Designing a minibinder against an OmpA family protein

The target is an OmpA family protein from Pseudomonadota. The binding site spans several strands and the helices and loops beside them.

Target sequence: MRAASASDIYFDTNEATLTPKSDAALAEMAKLLSDNPDIDVYIVGHTDTVGGYDFNLDLSRRRAQAVVDALVGSHGVSADRVVPAGVGPLAPVASNATGDGQARNRRVELVER

Starting binder, a 63-residue minibinder: MREKIIKRIKELYKELDDLKDEDFEVNTDFNGGYINSNKLSDEILEILVKVLERRKKEVEEKQ

Computed backbone of the complex, before any changes:
């Protein structure tokens, strides 16, 4: 994936359910895959540090699965191009010491395979 | 194989900590212990490497 990337998809605490706020980012992900037909991706879920590692690994995997389901089911992405995975709280992008940082960490991102 | 992947993850945590990225905040000792625990598949460990490498590149580009 080049410098042009799709926006991340964000979640509320303990939630793996997509909201309408995610529609634009989902469309961006689908367009990126359509524009680049030779690229396959991981859809990687993340959490903040609230809760235990095992719970958060499962939560992050469920977040990734929700995004894959939407891409395949609503955006016409071929299932073999998108692989869900969860890494829990192991790769933060912002401080887990603040509410804003935690919100940034509760995300799903696209990672080239 | 798995041992090399885990070693790379720990190197990446150290490198990110050394880059003084105030937005990257991970408890490297505690995460390192969990990564050793056999709870993560080899595939997930490889994905974690990719994510951390991407993060390192992003931080370096801000420097």
């Amino acid at each position: 994936m080049r410098a042009a990337s799709a926006s991340d998809i964000y979640f509320d605490t303990n939630e793996a359910t997509l909201t309408p706020k995610s529609d634009a980012a989902l469309a961006e992900m689908a367009k990126l895959l359509s524009d680049n037909p030779d690229i396959d991706v991981y859809i990687v879920g993340h959490t903040d540090t609230v809760g235990g590692y095992d719970f958060n690994l499962d939560l992050s995997r469920r977040r990734a699965q929700a995004v894959v389901d939407a891409l395949v089911g609503s955006h016409g992405v071929s299932a073999d191009r998108v692989v869900p995975a969860g890494v829990g709280p192991l790769a933060p992008v912002a401080s887990n010491a603040t509410g804003d940082g935690q919100a940034r960490n509760r995300r799903v991102e696209l990672v080239e395979r | 194989m798995r041992e090399k992947i885990i070693k790379r993850i720990k190197e990446l945590y150290k490198e990110l900590d050394d880059l003084k990225d105030e937005d990257f905040e991970v408890n490297t000792d505690f995460n390192g212990g969990y990564i050793n625990s056999n709870k993560l598949s080899d595939e997930i460990l490889e994905i974690l490497v990719k994510v951390l490498e991407r993060r390192k590149k992003e931080v370096e580009e801000k420097q």

The target's strands present Tyr42, Val44, His46 and Glu109, its helices Tyr53, Asp54, Leu57 and Arg61, and a largely nonpolar loop Leu90 through Ser95. Everything said here about structures and binding is computed, not measured. Each design adds mutations to the template, the best design so far, and is compared with it.

What do E25Y, L48M and L52D do to the starting binder? The modelled interface deteriorates. The binder's loop residue 25 loses its hydrogen bond to target Ser95. In the third helix, Met48 keeps leucine's contacts and adds target Ala91, but Asp52 lets go of that alanine, plausibly because a charge suits it poorly. The binder also shifts position.

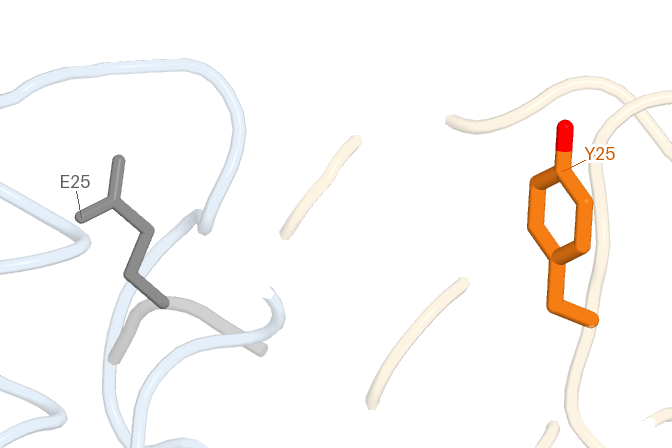
E25Y, with the old binder laid onto the new pose and no target residue near enough to draw; close-ups show old side chains in gray, new ones in orange and target residues in blue. Throughout, dashed lines are the polar contacts of just the one model drawn; some don't hold up in repeat predictions, and the text doesn't count them.

How do K39Q and E43D fare? This design ranks worse. Neutral glutamine cannot keep the salt bridge from the binder's loop residue Lys39 to target Asp54, and the shorter Asp43, in the third helix, loses a faint contact with target Tyr42. Binder Asn31 and Tyr34 also lose hydrogen bonds to target Tyr53 and Asp54.

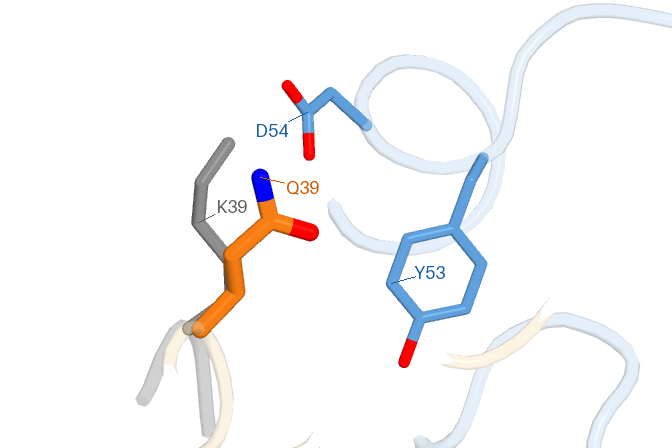
K39Q beside target Tyr53 and Asp54.

What follows from F24E, I47Y and R55E? Together they are predicted to diminish binding. Glu24 gives up the binder loop's aromatic packing on target Pro92. In the third helix, Tyr47 trades target Val44 for Ala85, and Glu55 loses arginine's hydrogen bond to the backbone of target Val93. A looser hold on the target's loop may be responsible.

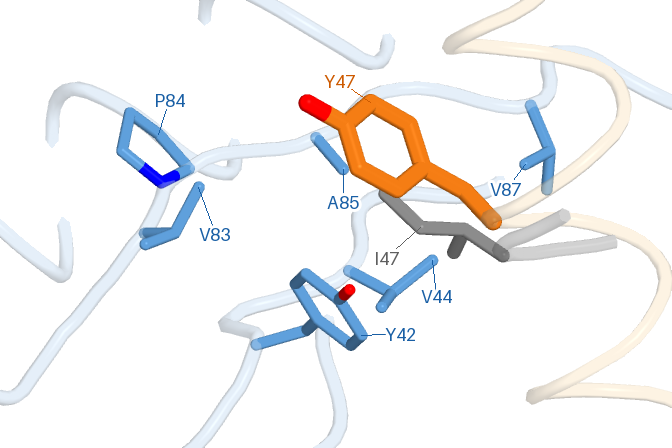
I47Y among target Tyr42, Val44, Ala85 and Val87.

What about Y13L with N31Q? The pair ranks worse. In the binder's first helix, leucine lacks the hydroxyl that lets Tyr13 hydrogen-bond to the backbone of target Leu90. Gln31, in the second helix, bonds to that backbone instead, but abandons asparagine's bond to target Tyr53.

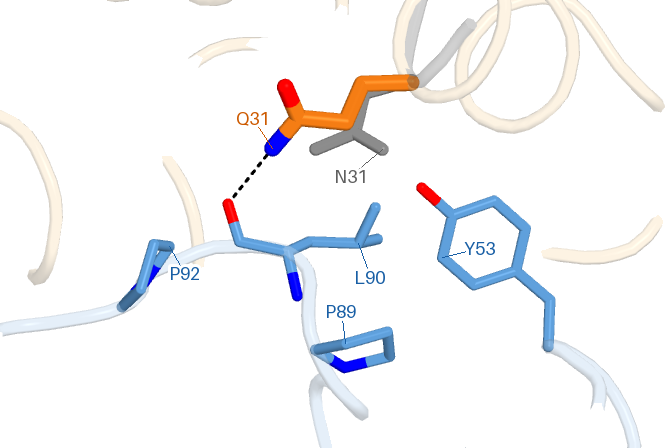
N31Q near target Tyr53 and Leu90.

How do E25K and N31H compare? The ranking is essentially unchanged, so the template stays. Binder Lys25 loses target Ser95, while His31 preserves the hydrogen bond to Tyr53 and adds one to the backbone of Pro89. Either these effects offset each other or neither matters much.

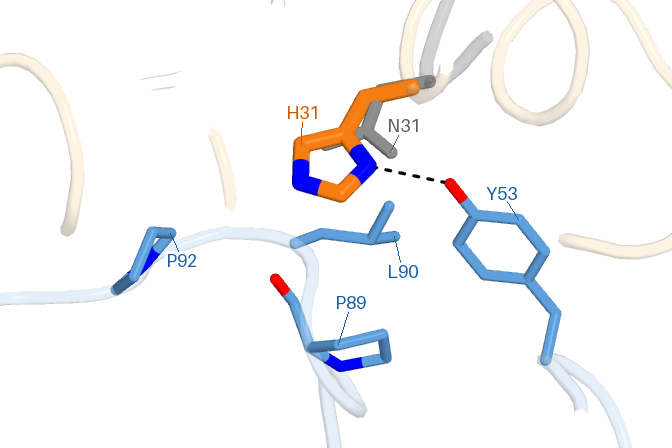
N31H with target Tyr53, Pro89 and Leu90.

What happens with N31E and E43F? The modelled interface holds about level, and neither mutation is kept. Binder Glu31 loses target Tyr53 and Leu90, whereas Phe43 spreads its ring over Tyr42, Val83 and Ala85. The new nonpolar packing may compensate for the loss.

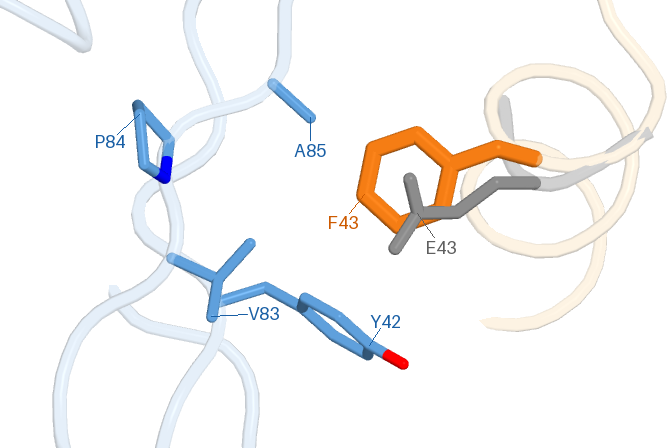
E43F beside target Tyr42, Val83 and Ala85.

What comes of E25D with K39Q? This design ranks about the same, leaving the template in place. The binder loses its bond to target Ser95 and its salt bridge to Asp54, but shifts so that its Phe24 meets Val93 and Ala94. Neither lost interaction appears indispensable.

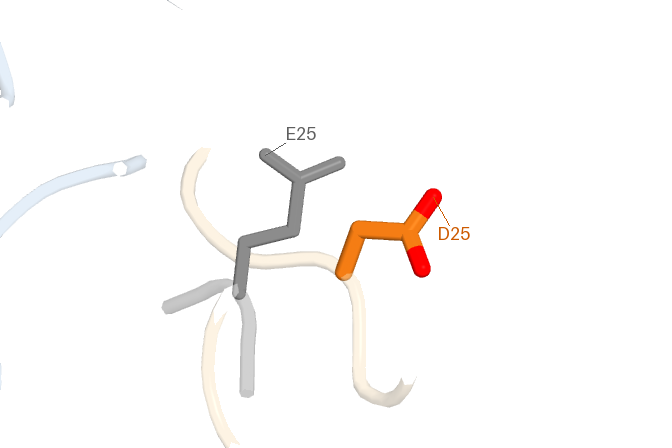
E25D, with the old binder laid onto the new pose and no target residue within drawing range.

How does the binder respond to K39L and L48F? The modelled interface deteriorates sharply. Binder Leu39 offers nothing to target Asp54, and Phe48 adds Ala91 to its contacts with Val87 and Leu90. Binder Asn31 loses its contacts too. Since the salt bridge has been lost before at little cost, the bulky ring may share the blame.

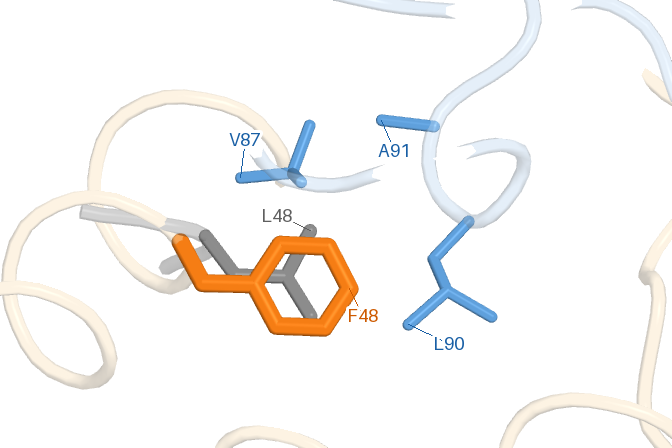
L48F against target Val87, Leu90 and Ala91.

What is the effect of Y13L, L40M and V51Y? They rank far worse. The binder again loses its bond to the Leu90 backbone, while Met40, in a loop, retains target Leu57. Tyr51, in the third helix, packs more fully than valine and hydrogen-bonds to target His46 and Glu109. Yet binder Asp23 and Glu25 lose their bonds to Ala94 and Ser95, so local gains need not help the whole.

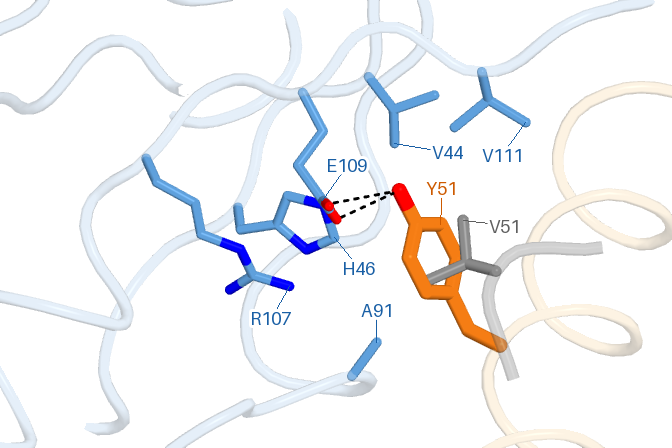
V51Y among target Val44, His46, Glu109 and Val111.

Where do D23F, I47F and R54Y lead? They are predicted to diminish binding. Binder Phe23 packs on target Pro92 and Val93 but forfeits a salt bridge to Arg104, and Phe47 covers more of the strands. Tyr54, in the third helix, loses arginine's salt bridge to target Glu109 and its bond to the Leu110 backbone. The binder shifts, and the added packing apparently cannot make up the losses.

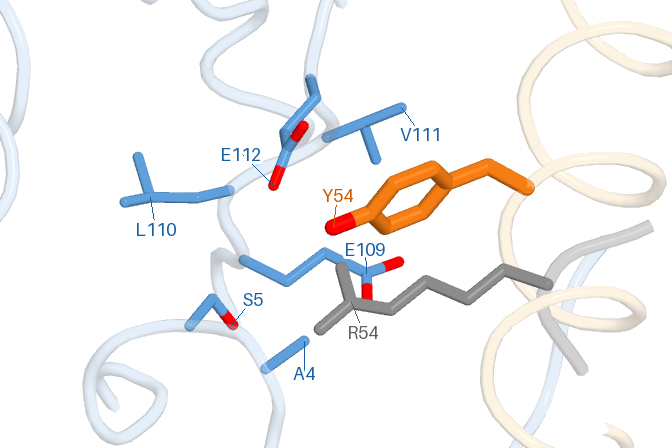
R54Y near target Glu109, Leu110, Val111 and Glu112.

And L52K with R54Y? The design ranks far worse, and its position on the target cannot be predicted reliably. It removes both the binder leucine resting on target Ala91 and the arginine paired with Glu109. New contacts cannot be judged, but these third-helix residues may together anchor the binder.

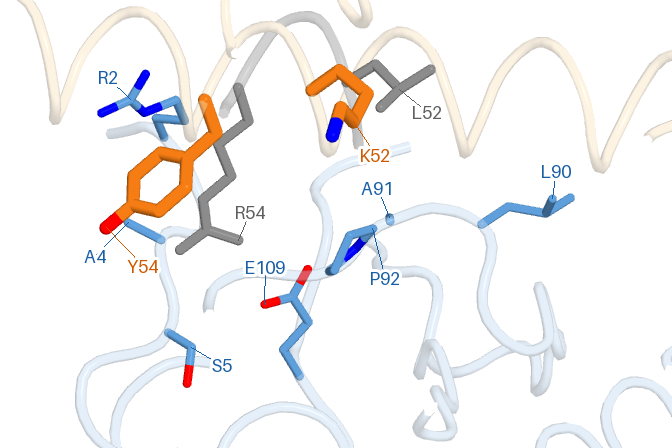
R54Y and L52K with target Leu90, Ala91, Pro92 and Glu109.

What do L16I and I47A bring? The modelled interface improves, and this design becomes the template. Binder residue 16, in the first helix, has no lasting target contact before or after. Ala47 keeps target Tyr42 and releases Val44, while binder Val51 now packs on His46 and Glu109, and Glu43 on Val83. A small side chain may let the helix sit closer, consistent with the poorer designs containing Tyr47 or Phe47, though I47A is never tested alone.

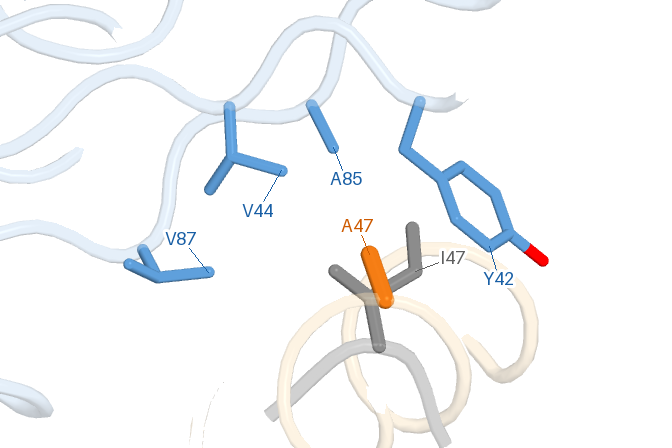
I47A facing target Tyr42 and Val44.

How do E43I and E46M perform? They rank far worse, with no dependable placement of the binder. In the template, these third-helix glutamates rest on target Val83 and brush Tyr42, respectively. Such modest contacts do not explain the drop, especially as nonpolar Phe43 is tolerated earlier.

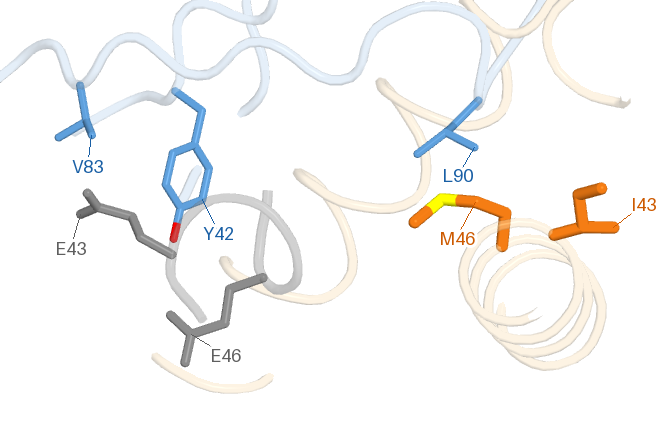
E43I and E46M, laid onto the earlier design's pose, with target Tyr42, Val83 and Leu90.

What changes with F30D and E46L? The pair is predicted to boost binding and is carried forward. In the template, the second helix's Phe30 no longer holds target Tyr53, and Asp30 only grazes it. Leu46 touches target Tyr42 as lightly as glutamate does. The gain may be indirect: binder Glu43 now hydrogen-bonds to Tyr42 and forms a salt bridge with target Arg113.

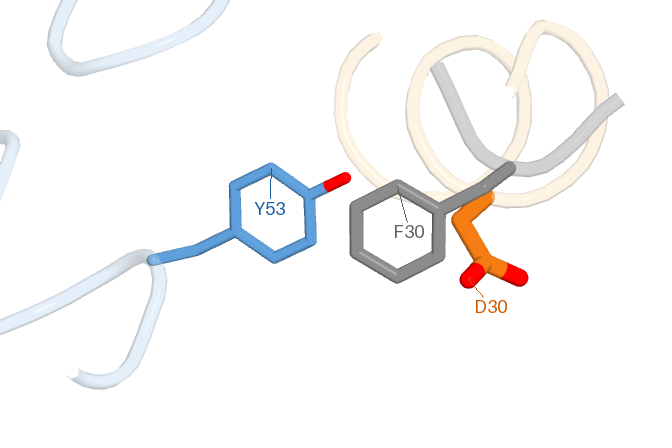
F30D beside target Tyr53.

What results from D23S and R55E? The modelled interface deteriorates. Binder Ser23 loses aspartate's packing on target Ala94, and Glu55 hardly reaches Val93, against which arginine packs. Binder Asn31 and Tyr34 also lose their hydrogen bonds to the target's helix, suggesting that the disturbance spreads.

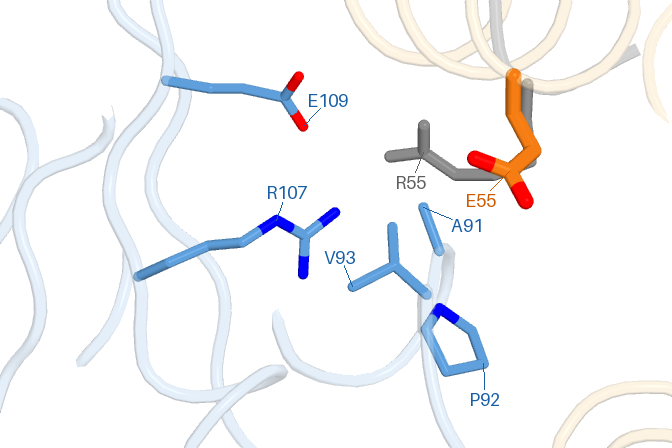
R55E near target Pro92, Val93 and Glu109.

How do G33Q, N38G and I44E turn out? The design ranks better and becomes the template. Binder residues 33, in the second helix, and 38, in a loop, make no lasting target contact in either form. In the third helix, Ile44 only skims the target, whereas Glu44 forms a salt bridge with Arg61, hydrogen-bonds to the Gly86 backbone and packs on Ala85. This charge match is the likeliest cause, although the other mutations could help shape the binder.

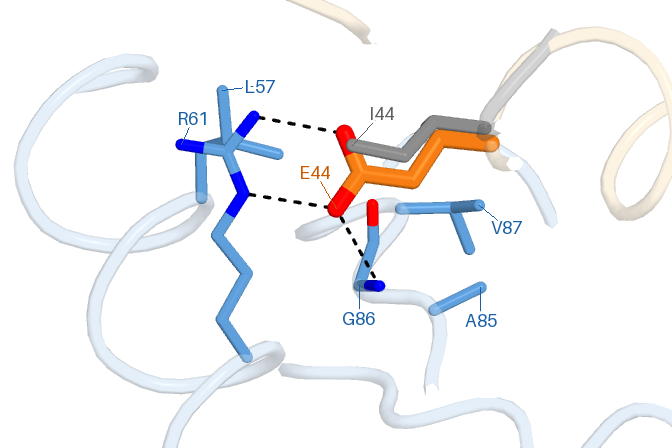
I44E with target Arg61, Ala85 and Gly86.

What do D30F, N31W and L46E do? They are predicted to diminish binding. Binder residue 30 moves from target Tyr53 to Pro89 and Leu90, and Glu46 gains a hydrogen bond to Tyr42. Trp31 loses all of asparagine's hydrogen bonding to Tyr53 and its packing there and on Leu90. The ring may be too large, but undoing two retained mutations could also contribute.

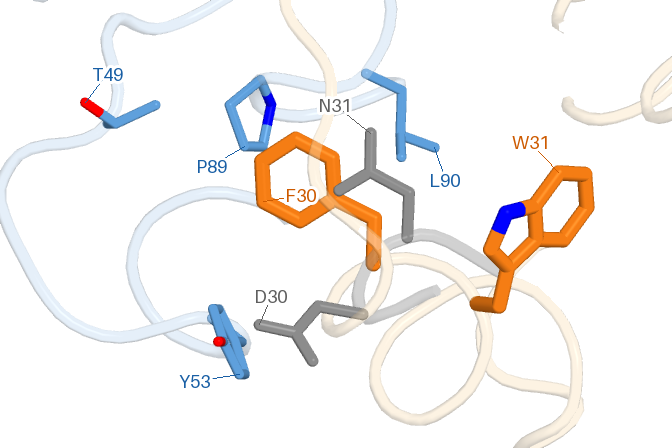
N31W and D30F near target Tyr53, Pro89 and Leu90.

The best design overall carries L16I, F30D, G33Q, N38G, I44E, E46L and I47A. It ranks far better than the starting binder, and its interface is predicted with confidence.

Final sequence: MREKIIKRIKELYKEIDDLKDEDFEVNTDDNGQYINSGKLSDEELLALVKVLERRKKEVEEKQ

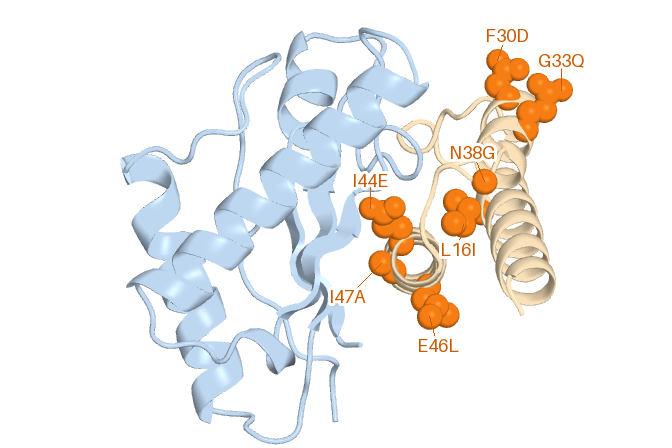
The final complex, with the target in pale blue, the binder in pale orange and side chains that differ from the start as orange spheres.

The predictions favor a binder whose third helix lies along the target's strands, with small Ala47 by Tyr42, compact Val51 by His46, and Leu48 and Leu52 on the nonpolar patch of Val87, Leu90 and Ala91. Complementary charges surround this core: binder Glu43 with target Arg113, Glu44 with Arg61, Arg54 with Glu109 and, less critically, Lys39 with Asp54. Binder Asn31 and Tyr34 supply hydrogen bonds and packing at target Tyr53 and Asp54, while Tyr13, Phe24 and Arg55 hold the loop from Leu90 to Val93. Position 25 appears more tolerant.

The predictions disfavor aromatic rings at binder positions 47, 48 and 51, charges at 52, and replacing Tyr13, Arg54 or Arg55. Because these mutations all come in combinations, each is a caution rather than a proven individual effect.